# Mutating a minibinder against a Novosphingobium DUF6306 protein

The target is a DUF6306 domain-containing protein from Novosphingobium.

Target sequence: MTEKPASPVCYADEADDAYMGYAQRQEILDVLNALLEMERACSRIALASSQLEEAVGYGCLMLNIHEDAAHWCGMLGRHIQSLGGDPSPKTGSFFKKAMALAETLERLALFNHEQSRMVRKLEHLMPRIRDNALHRGLKAMTDKKRAAIEWSSEYLHEARKKPPSSK

Starting binder sequence: MPEEEVEQLIRVYRRRLERALEAGEISEAQLEEFLREAEELLEEGEVADPVEVEEFLYDISQAFRRIVKQ

Folding the sequences together gives this model.
């Protein structure tokens, strides 16, 4: 039959979003939940790492990363709920992989690599986000992750100048 | 388990505050205030809920920062 209508507003909005290159609601929910699960893993890795290392600078870096990750988990969860989705309760599998590495610098390097992958995922998603509040949240998350990646990279660079047996 | 993570973070911050107290950088009242705020957060929240636990972890971190800035 016909018509069209006035299409239902929701249906018409989806067609316009696709034409303008915006992500569909279900795609946004899927990506946000994947980010949430990985960020929960990052939060737990950072907390556990802050207890395992005695160097004060490393512990401060890990607690800063943990604090940011906990903040982003809350932000992601709230936006998932606002879009009508259910925030995942799962911790991403990266937690076990990272904590299996006993060497502190090796774990930090792996962690930093995964943070860089998350930044690339955020950069791909952000131009496709129509909702200004969500876009601002993802931008803030991306900016803080870039800063943490840089801090971690500097820590790794300086730590590698000083062999373990060096005093 | 979410409760264990909250307790772990509180222990990390307590140790840092105890060392700051020994160094004369904070007072006993500041350490006691942190412990009281952490206890209140534990009592008011659903720290066992894996969806909500990160907000409580963040709140504990913010309590720590507020107290060390005094």
């Amino acid at each position: 039959m016909t018509e069209k209508p006035a299409s239902p507003v929701c249906y018409a909005d989806e067609a316009d979003d696709a034409y303008m290159g915006y992500a569909q609601r279900q795609e946004i929910l899927d990506v946000l939940n994947a980010l949430l699960e990985m960020e929960r893993a990052c939060s737990r890795i950072a907390l556990a790492s802050s207890q395992l290392e005695e160097a004060v600078g490393y512990g401060c870096l890990m607690l800063n990363i943990h604090e940011d990750a906990a903040h982003w988990c809350g932000m992601l969860g709230r936006h998932i709920q606002s879009l009508g989705g259910d925030p995942s309760p799962k911790t991403g599998s990266f937690f076990k992989k990272a904590m299996a590495l006993a060497e502190t610098l090796e774990r930090l390097a792996l962690f930093n690599h995964e943070q860089s992958r998350m930044v690339r995922k955020l950069e791909h998603l952000m131009p496709r986000i129509r909702d200004n509040a969500l876009h601002r949240g993802l931008k803030a998350m991306t900016d803080k992750k870039r800063a943490a990646i840089e801090w971690s990279s500097e820590y790794l660079h300086e730590a590698r100048k000083k062999p373990p047996s060096s005093k | 388990m979410p409760e264990e993570e909250v307790e772990q973070l509180i222990r990390v911050y307590r140790r840092r505050l105890e060392r700051a107290l020994e160094a004369g950088e904070i007072s006993e009242a500041q350490l006691e205030e942190f412990l009281r705020e952490a206890e209140e957060l534990l009592e008011e929240g659903e720290v066992a809920d894996p969806v909500e636990v990160e907000e409580f972890l963040y709140d504990i971190s913010q309590a720590f920062r507020r107290i060390v800035k005094q």

Every structure and binding outcome described here comes from computation, and none has been measured experimentally.

## 1. Ser61 to glutamate

With glutamate in place of the binder's Ser61, predicted affinity falls sharply. The serine, on helix 3, rests against the target's Glu67, whereas the mutant cannot be placed reliably on the target. The likely cause is a longer, negatively charged side chain pushed toward another carboxylate.

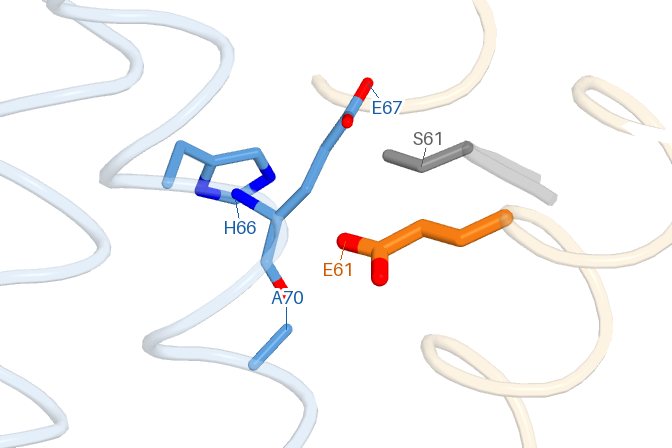
Glutamate in place of Ser61 near target His66, Glu67 and Ala70, with the old side chain gray, the new one orange and target residues blue. These views use one predicted model apiece and draw its polar contacts as dashes; a bond that most other predictions lack is treated as absent in the text.

## 2. Glu55 to leucine

Leucine in place of Glu55 on binder helix 3 is predicted to weaken binding. The glutamate lies against the target's Gly74 and forms a salt bridge with its Arg78. Leucine only grazes Gly74, so the charge pair is lost with apparently little packing in return.

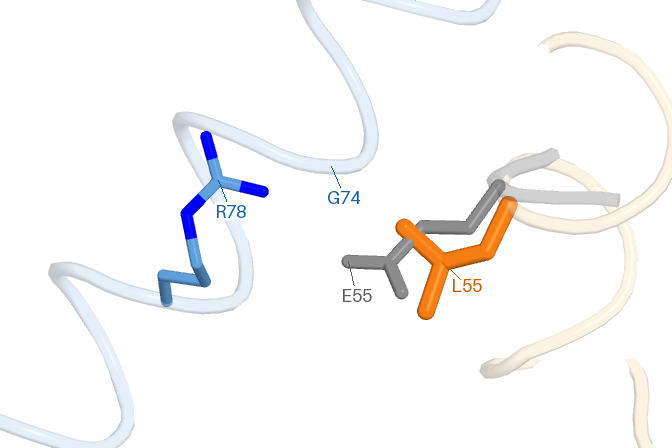
Leucine in place of Glu55, with target Gly74 and Arg78.

## 3. Gln8 to leucine

Leucine in place of Gln8 on binder helix 1 improves predicted binding and enters the working design. Both side chains pack against the target's Leu47 and Gln51, but only glutamine hydrogen-bonds to Gln51. A nonpolar neighbor for Leu47 seems to be worth more than that bond.

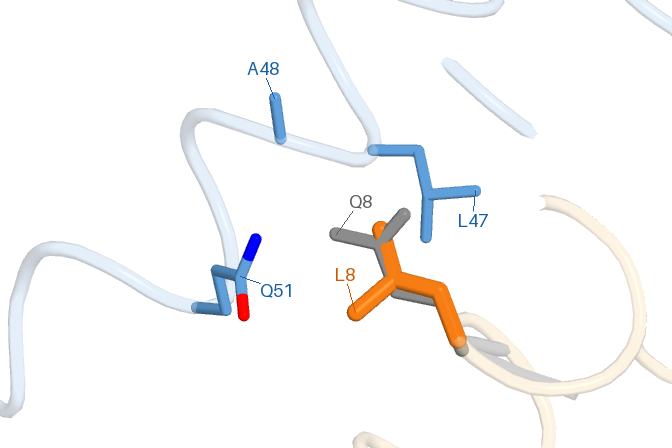
Leucine in place of Gln8, with target Leu47, Ala48 and Gln51.

## 4. Val12 to tyrosine

Tyrosine in place of Val12 is predicted to be severely damaging. The valine, one turn further along binder helix 1, sits against the target's Gln51 and Leu63. No convincing binding arrangement emerges with tyrosine, whose ring is probably too large for the space between the helices.

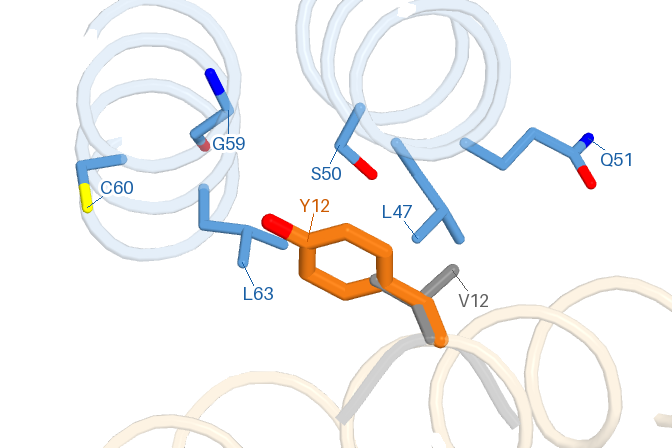
Tyrosine in place of Val12, overlaid on the earlier design's pose, with target Leu47, Ser50, Gln51, Gly59, Cys60 and Leu63.

## 5. Glu54 to isoleucine

When isoleucine stands in place of Glu54 on binder helix 3, predicted affinity drops steeply. In the working design, the glutamate hydrogen-bonds to the target's Ser43 and packs against Ala70 and Cys73. The mutant's position on the target is uncertain. Isoleucine cannot make that bond, and its branching close to the backbone may fit poorly here.

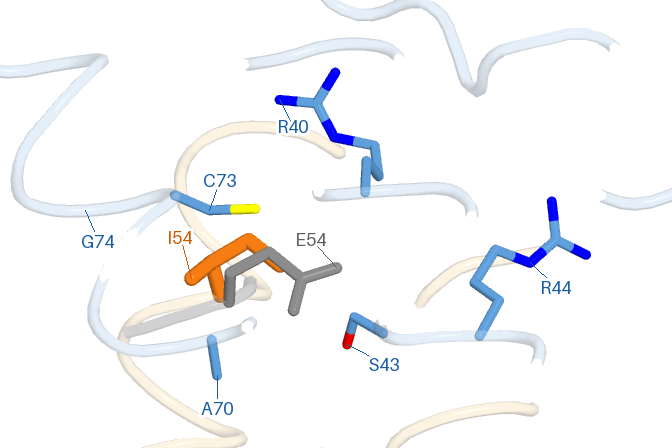
Isoleucine in place of Glu54, with target Arg40, Ser43, Arg44, Ala70, Cys73 and Gly74.

## 6. Arg65 to asparagine

Asparagine in place of Arg65 leaves predicted binding essentially unchanged, and the working design keeps arginine. On binder helix 3, a hydrogen bond to the target's Glu67 replaces arginine's packing and salt bridge with that residue, while binder Val12 loses contact with target Gln51. A neutral donor appears to serve about as well as a positive charge.

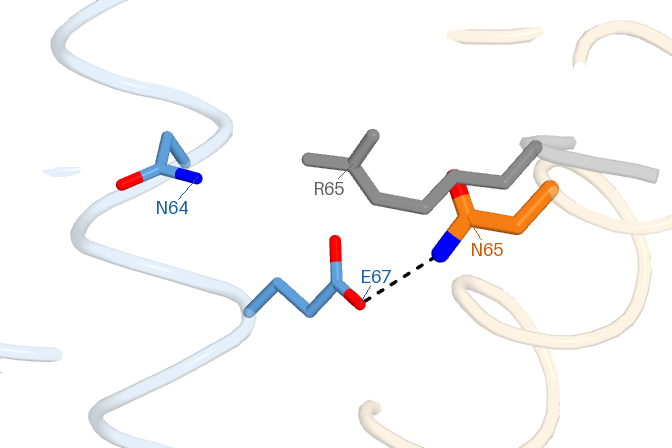
Asparagine in place of Arg65, with target Asn64 and Glu67.

## 7. Tyr58 to serine

Serine in place of Tyr58 is predicted to weaken binding greatly. The tyrosine reaches from binder helix 3 to cover the target's Glu67, Ala70 and His71. Serine is too small to span that surface, which may be why the mutant yields no dependable model of the complex.

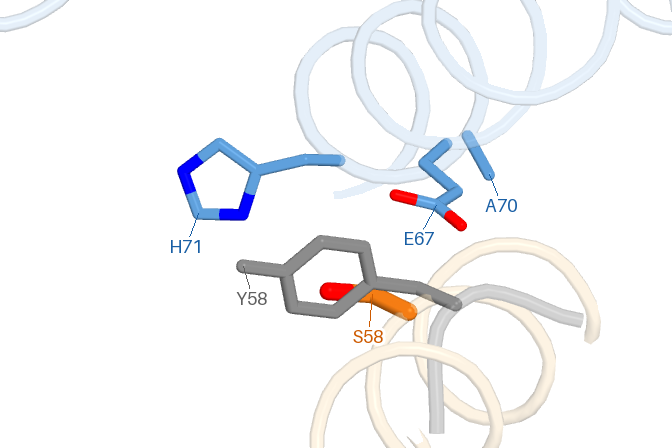
Serine in place of Tyr58, with target Glu67, Ala70 and His71.

## 8. Pro50 to histidine

With histidine in place of the binder's Pro50, predicted binding is much reduced. This loop proline packs against the target's Pro89, but histidine makes no lasting contact. Binder Glu54 gains a salt bridge to target Arg40 while losing its bond to Ser43, and binder Val12 and Glu55 slip off Gln51 and Gly74, respectively. Proline's rigidity may help position the loop and the helix that follows.

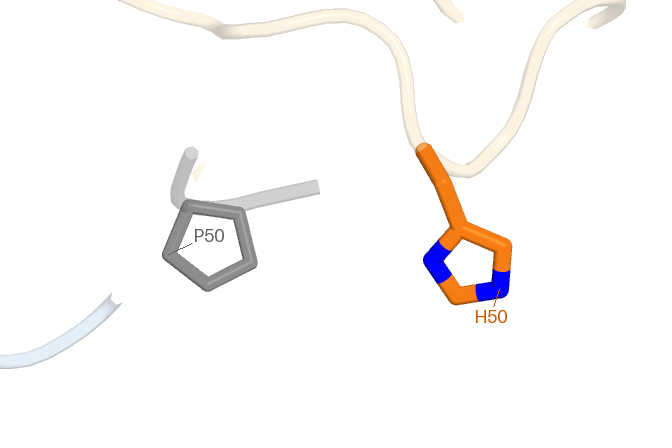
Histidine in place of Pro50, with the old binder overlaid on the new pose and no target residue close enough to draw.

## 9. Arg16 to proline

Proline in place of Arg16 brings a large fall in predicted affinity. Arginine packs against the target's Gly59 and Leu63, and proline loses both. Binder Leu8 leaves target Leu47 and Gln51, Val12 shifts from Leu63 to Leu47, and Val51 picks up Gly77 and Arg78. Lacking a backbone NH, proline plausibly distorts helix 1 and changes how the binder sits.

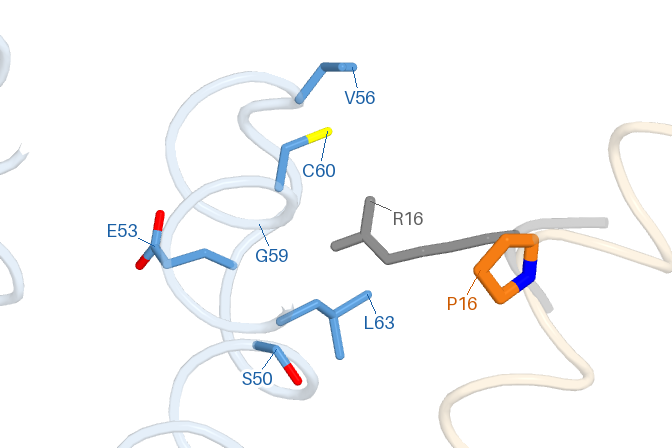
Proline in place of Arg16, with target Ser50, Glu53, Val56, Gly59, Cys60 and Leu63.

## 10. Glu54 to tryptophan

Tryptophan in place of the binder's Glu54 is predicted to be tolerated, with no clear gain, and is not kept. The ring packs against target Arg40 and Cys73, giving up Ser43 and Ala70. Binder Glu5 trades its packing on Arg44 for Leu47 and hydrogen bonds to Ser43 and His66, while binder Val12 and Pro50 lose their packing on Gln51 and Pro89. These changes may roughly cancel, and they suggest that size alone does not explain the isoleucine result.

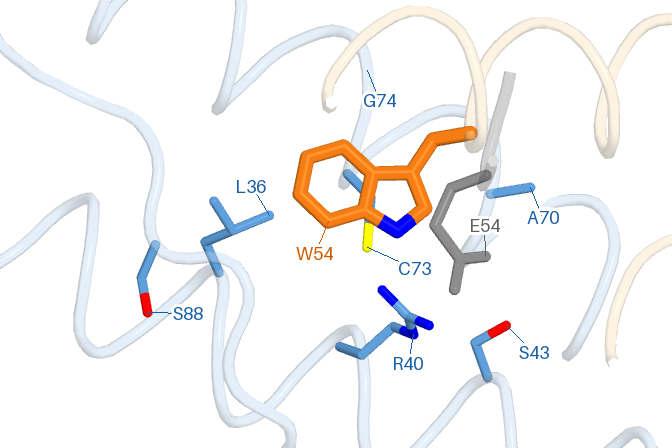
Tryptophan in place of Glu54, with target Leu36, Arg40, Ser43, Ala70, Cys73, Gly74 and Ser88.

## 11. Glu5 to aspartate

With aspartate in place of Glu5, predicted affinity rises, and the mutation joins Leu8 in the working design. This helix 1 position keeps its salt bridge to the target's Arg44, but its packing moves from Arg44 to Leu47. The shorter side chain may hold the same charge pair with less flexibility to give up.

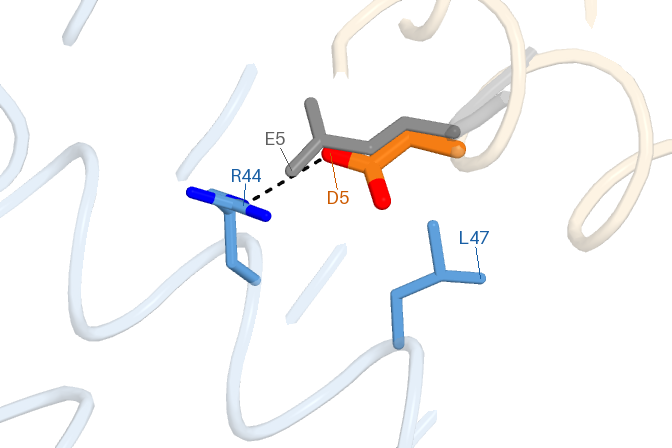
Aspartate in place of Glu5, with target Arg44 and Leu47.

## 12. Glu54 to asparagine

Asparagine in place of the binder's Glu54 is predicted to be advantageous and is carried forward. Like glutamate, it hydrogen-bonds to the target's Ser43 and packs against Ala70 and Cys73, so the contacts do not explain the gain. Perhaps a compact, neutral amide is easier to bury than a carboxylate.

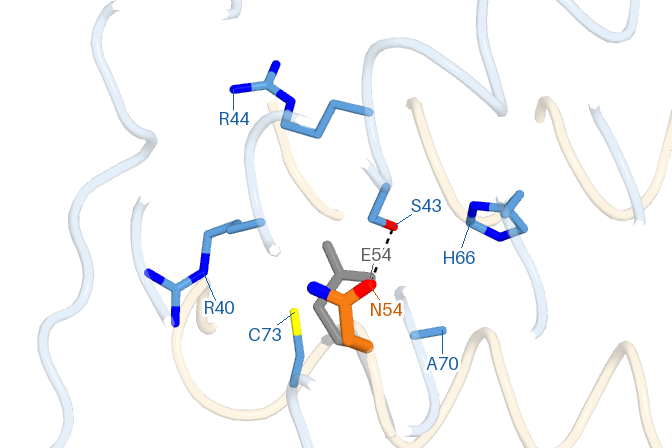
Asparagine in place of Glu54, with target Arg40, Ser43, Arg44, His66, Ala70 and Cys73.

## 13. Leu57 to glutamine

Glutamine in place of Leu57 on binder helix 3 makes little difference to predicted binding, so leucine stays. Glutamine retains the packing against the target's His66 and adds a hydrogen bond to it. However, binder Asn54 loses its bond to target Ser43, which may offset the addition.

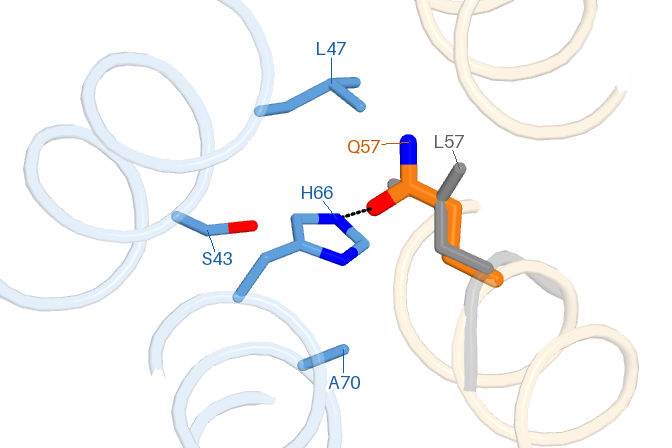
Glutamine in place of Leu57, with target Ser43, Leu47, His66 and Ala70.

## 14. Asn54 to tyrosine

Tyrosine in place of the binder's Asn54 reduces predicted binding. It packs more broadly, across target Arg40, Ser43, Ala70 and Cys73, but no longer hydrogen-bonds to Ser43. Also lost are binder Val12's contact with Gln51, binder Arg15's salt bridge to Glu53 and binder Pro50's backbone hydrogen bond to Arg40. As with tryptophan, accommodating a ring seems to cost contacts elsewhere, and here the comparison is with the more favorable asparagine.

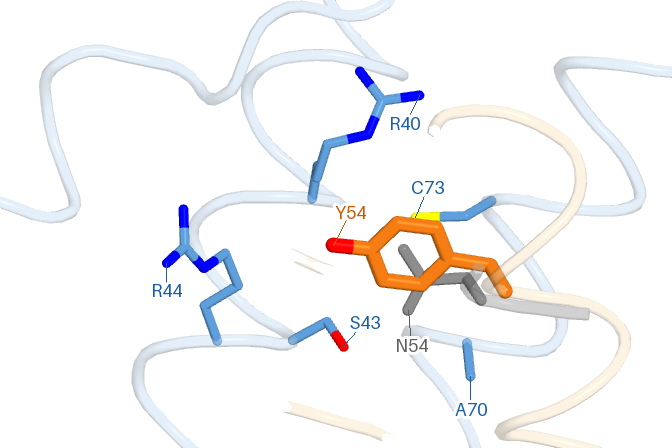
Tyrosine in place of Asn54, with target Arg40, Ser43, Arg44, Ala70 and Cys73.

## 15. Met1 to serine

With serine in place of Met1, predicted affinity holds about level, and the mutation is not adopted. Either residue, at the binder's N-terminus, only brushes the target's Arg44, so there is probably little to gain or lose.

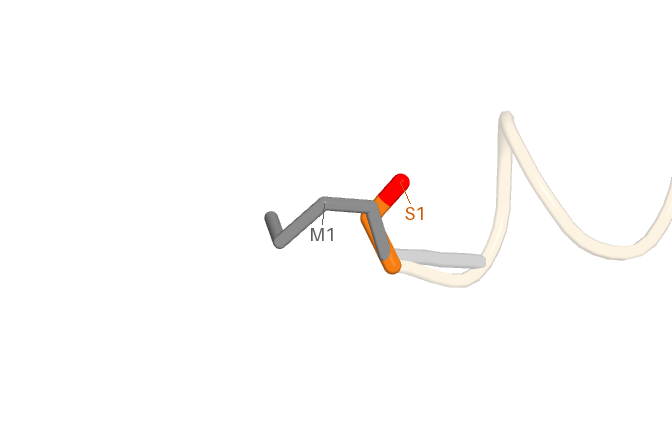
Serine in place of Met1, with no target residue close enough to draw.

## 16. Leu9 to phenylalanine

Phenylalanine in place of Leu9 is predicted to weaken binding drastically. The leucine, on binder helix 1, fits against the target's Leu47 and His66, while the mutant has no well-defined placement. Both residues are hydrophobic, so the bulk and flat shape of the ring are the likelier problem.

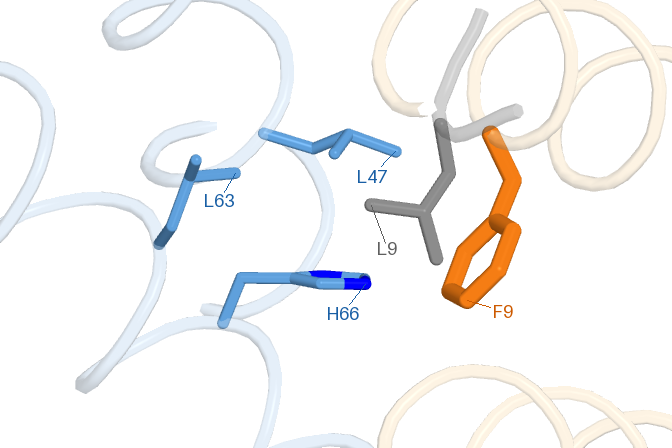
Phenylalanine in place of Leu9, with target Leu47, Leu63 and His66.

## The resulting design

The best design carries aspartate in place of Glu5, leucine in place of Gln8 and asparagine in place of Glu54. Its predicted binding is far better than the starting design's, and its interface is modelled with confidence.

Final binder sequence: MPEEDVELLIRVYRRRLERALEAGEISEAQLEEFLREAEELLEEGEVADPVEVNEFLYDISQAFRRIVKQ

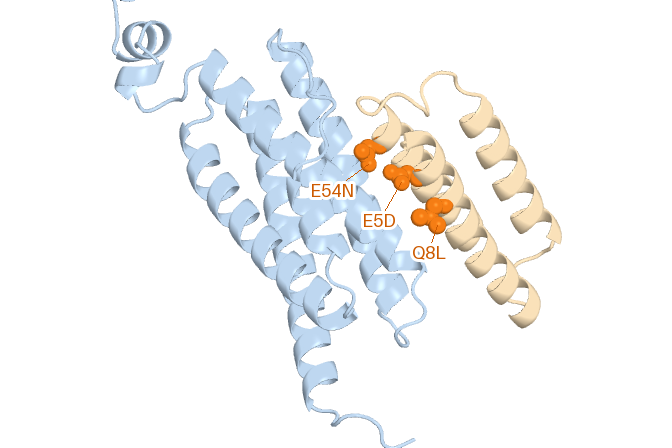
The whole final complex, with the target pale blue, the binder pale orange and side chains that differ from the start as orange spheres.

## What this target wants from a binder

On binder helix 1, the predictions favor a short acid at position 5 for target Arg44, and aliphatic side chains at 8, 9 and 12 against the surface formed by Leu47, Gln51, Leu63 and His66. Binder Tyr13 and Arg16 also cover Leu63, and Arg15 pairs with target Glu53. In the loop, binder Pro50 and Val51 meet target Pro89.

On helix 3, they favor a small neutral amide at 54 for target Ser43, an acid at 55 for Arg78, and tyrosine's broad ring at 58 over Glu67, Ala70 and His71. Facing Glu67, serine suits position 61, and either arginine or asparagine serves at 65. Position 57 accepts leucine or glutamine against His66.

The predictions argue against aromatic rings at 9 or 12, proline at 16, isoleucine or tyrosine at 54, and an acid at 61. They also discourage giving up Pro50, the charge at 55 or the ring at 58.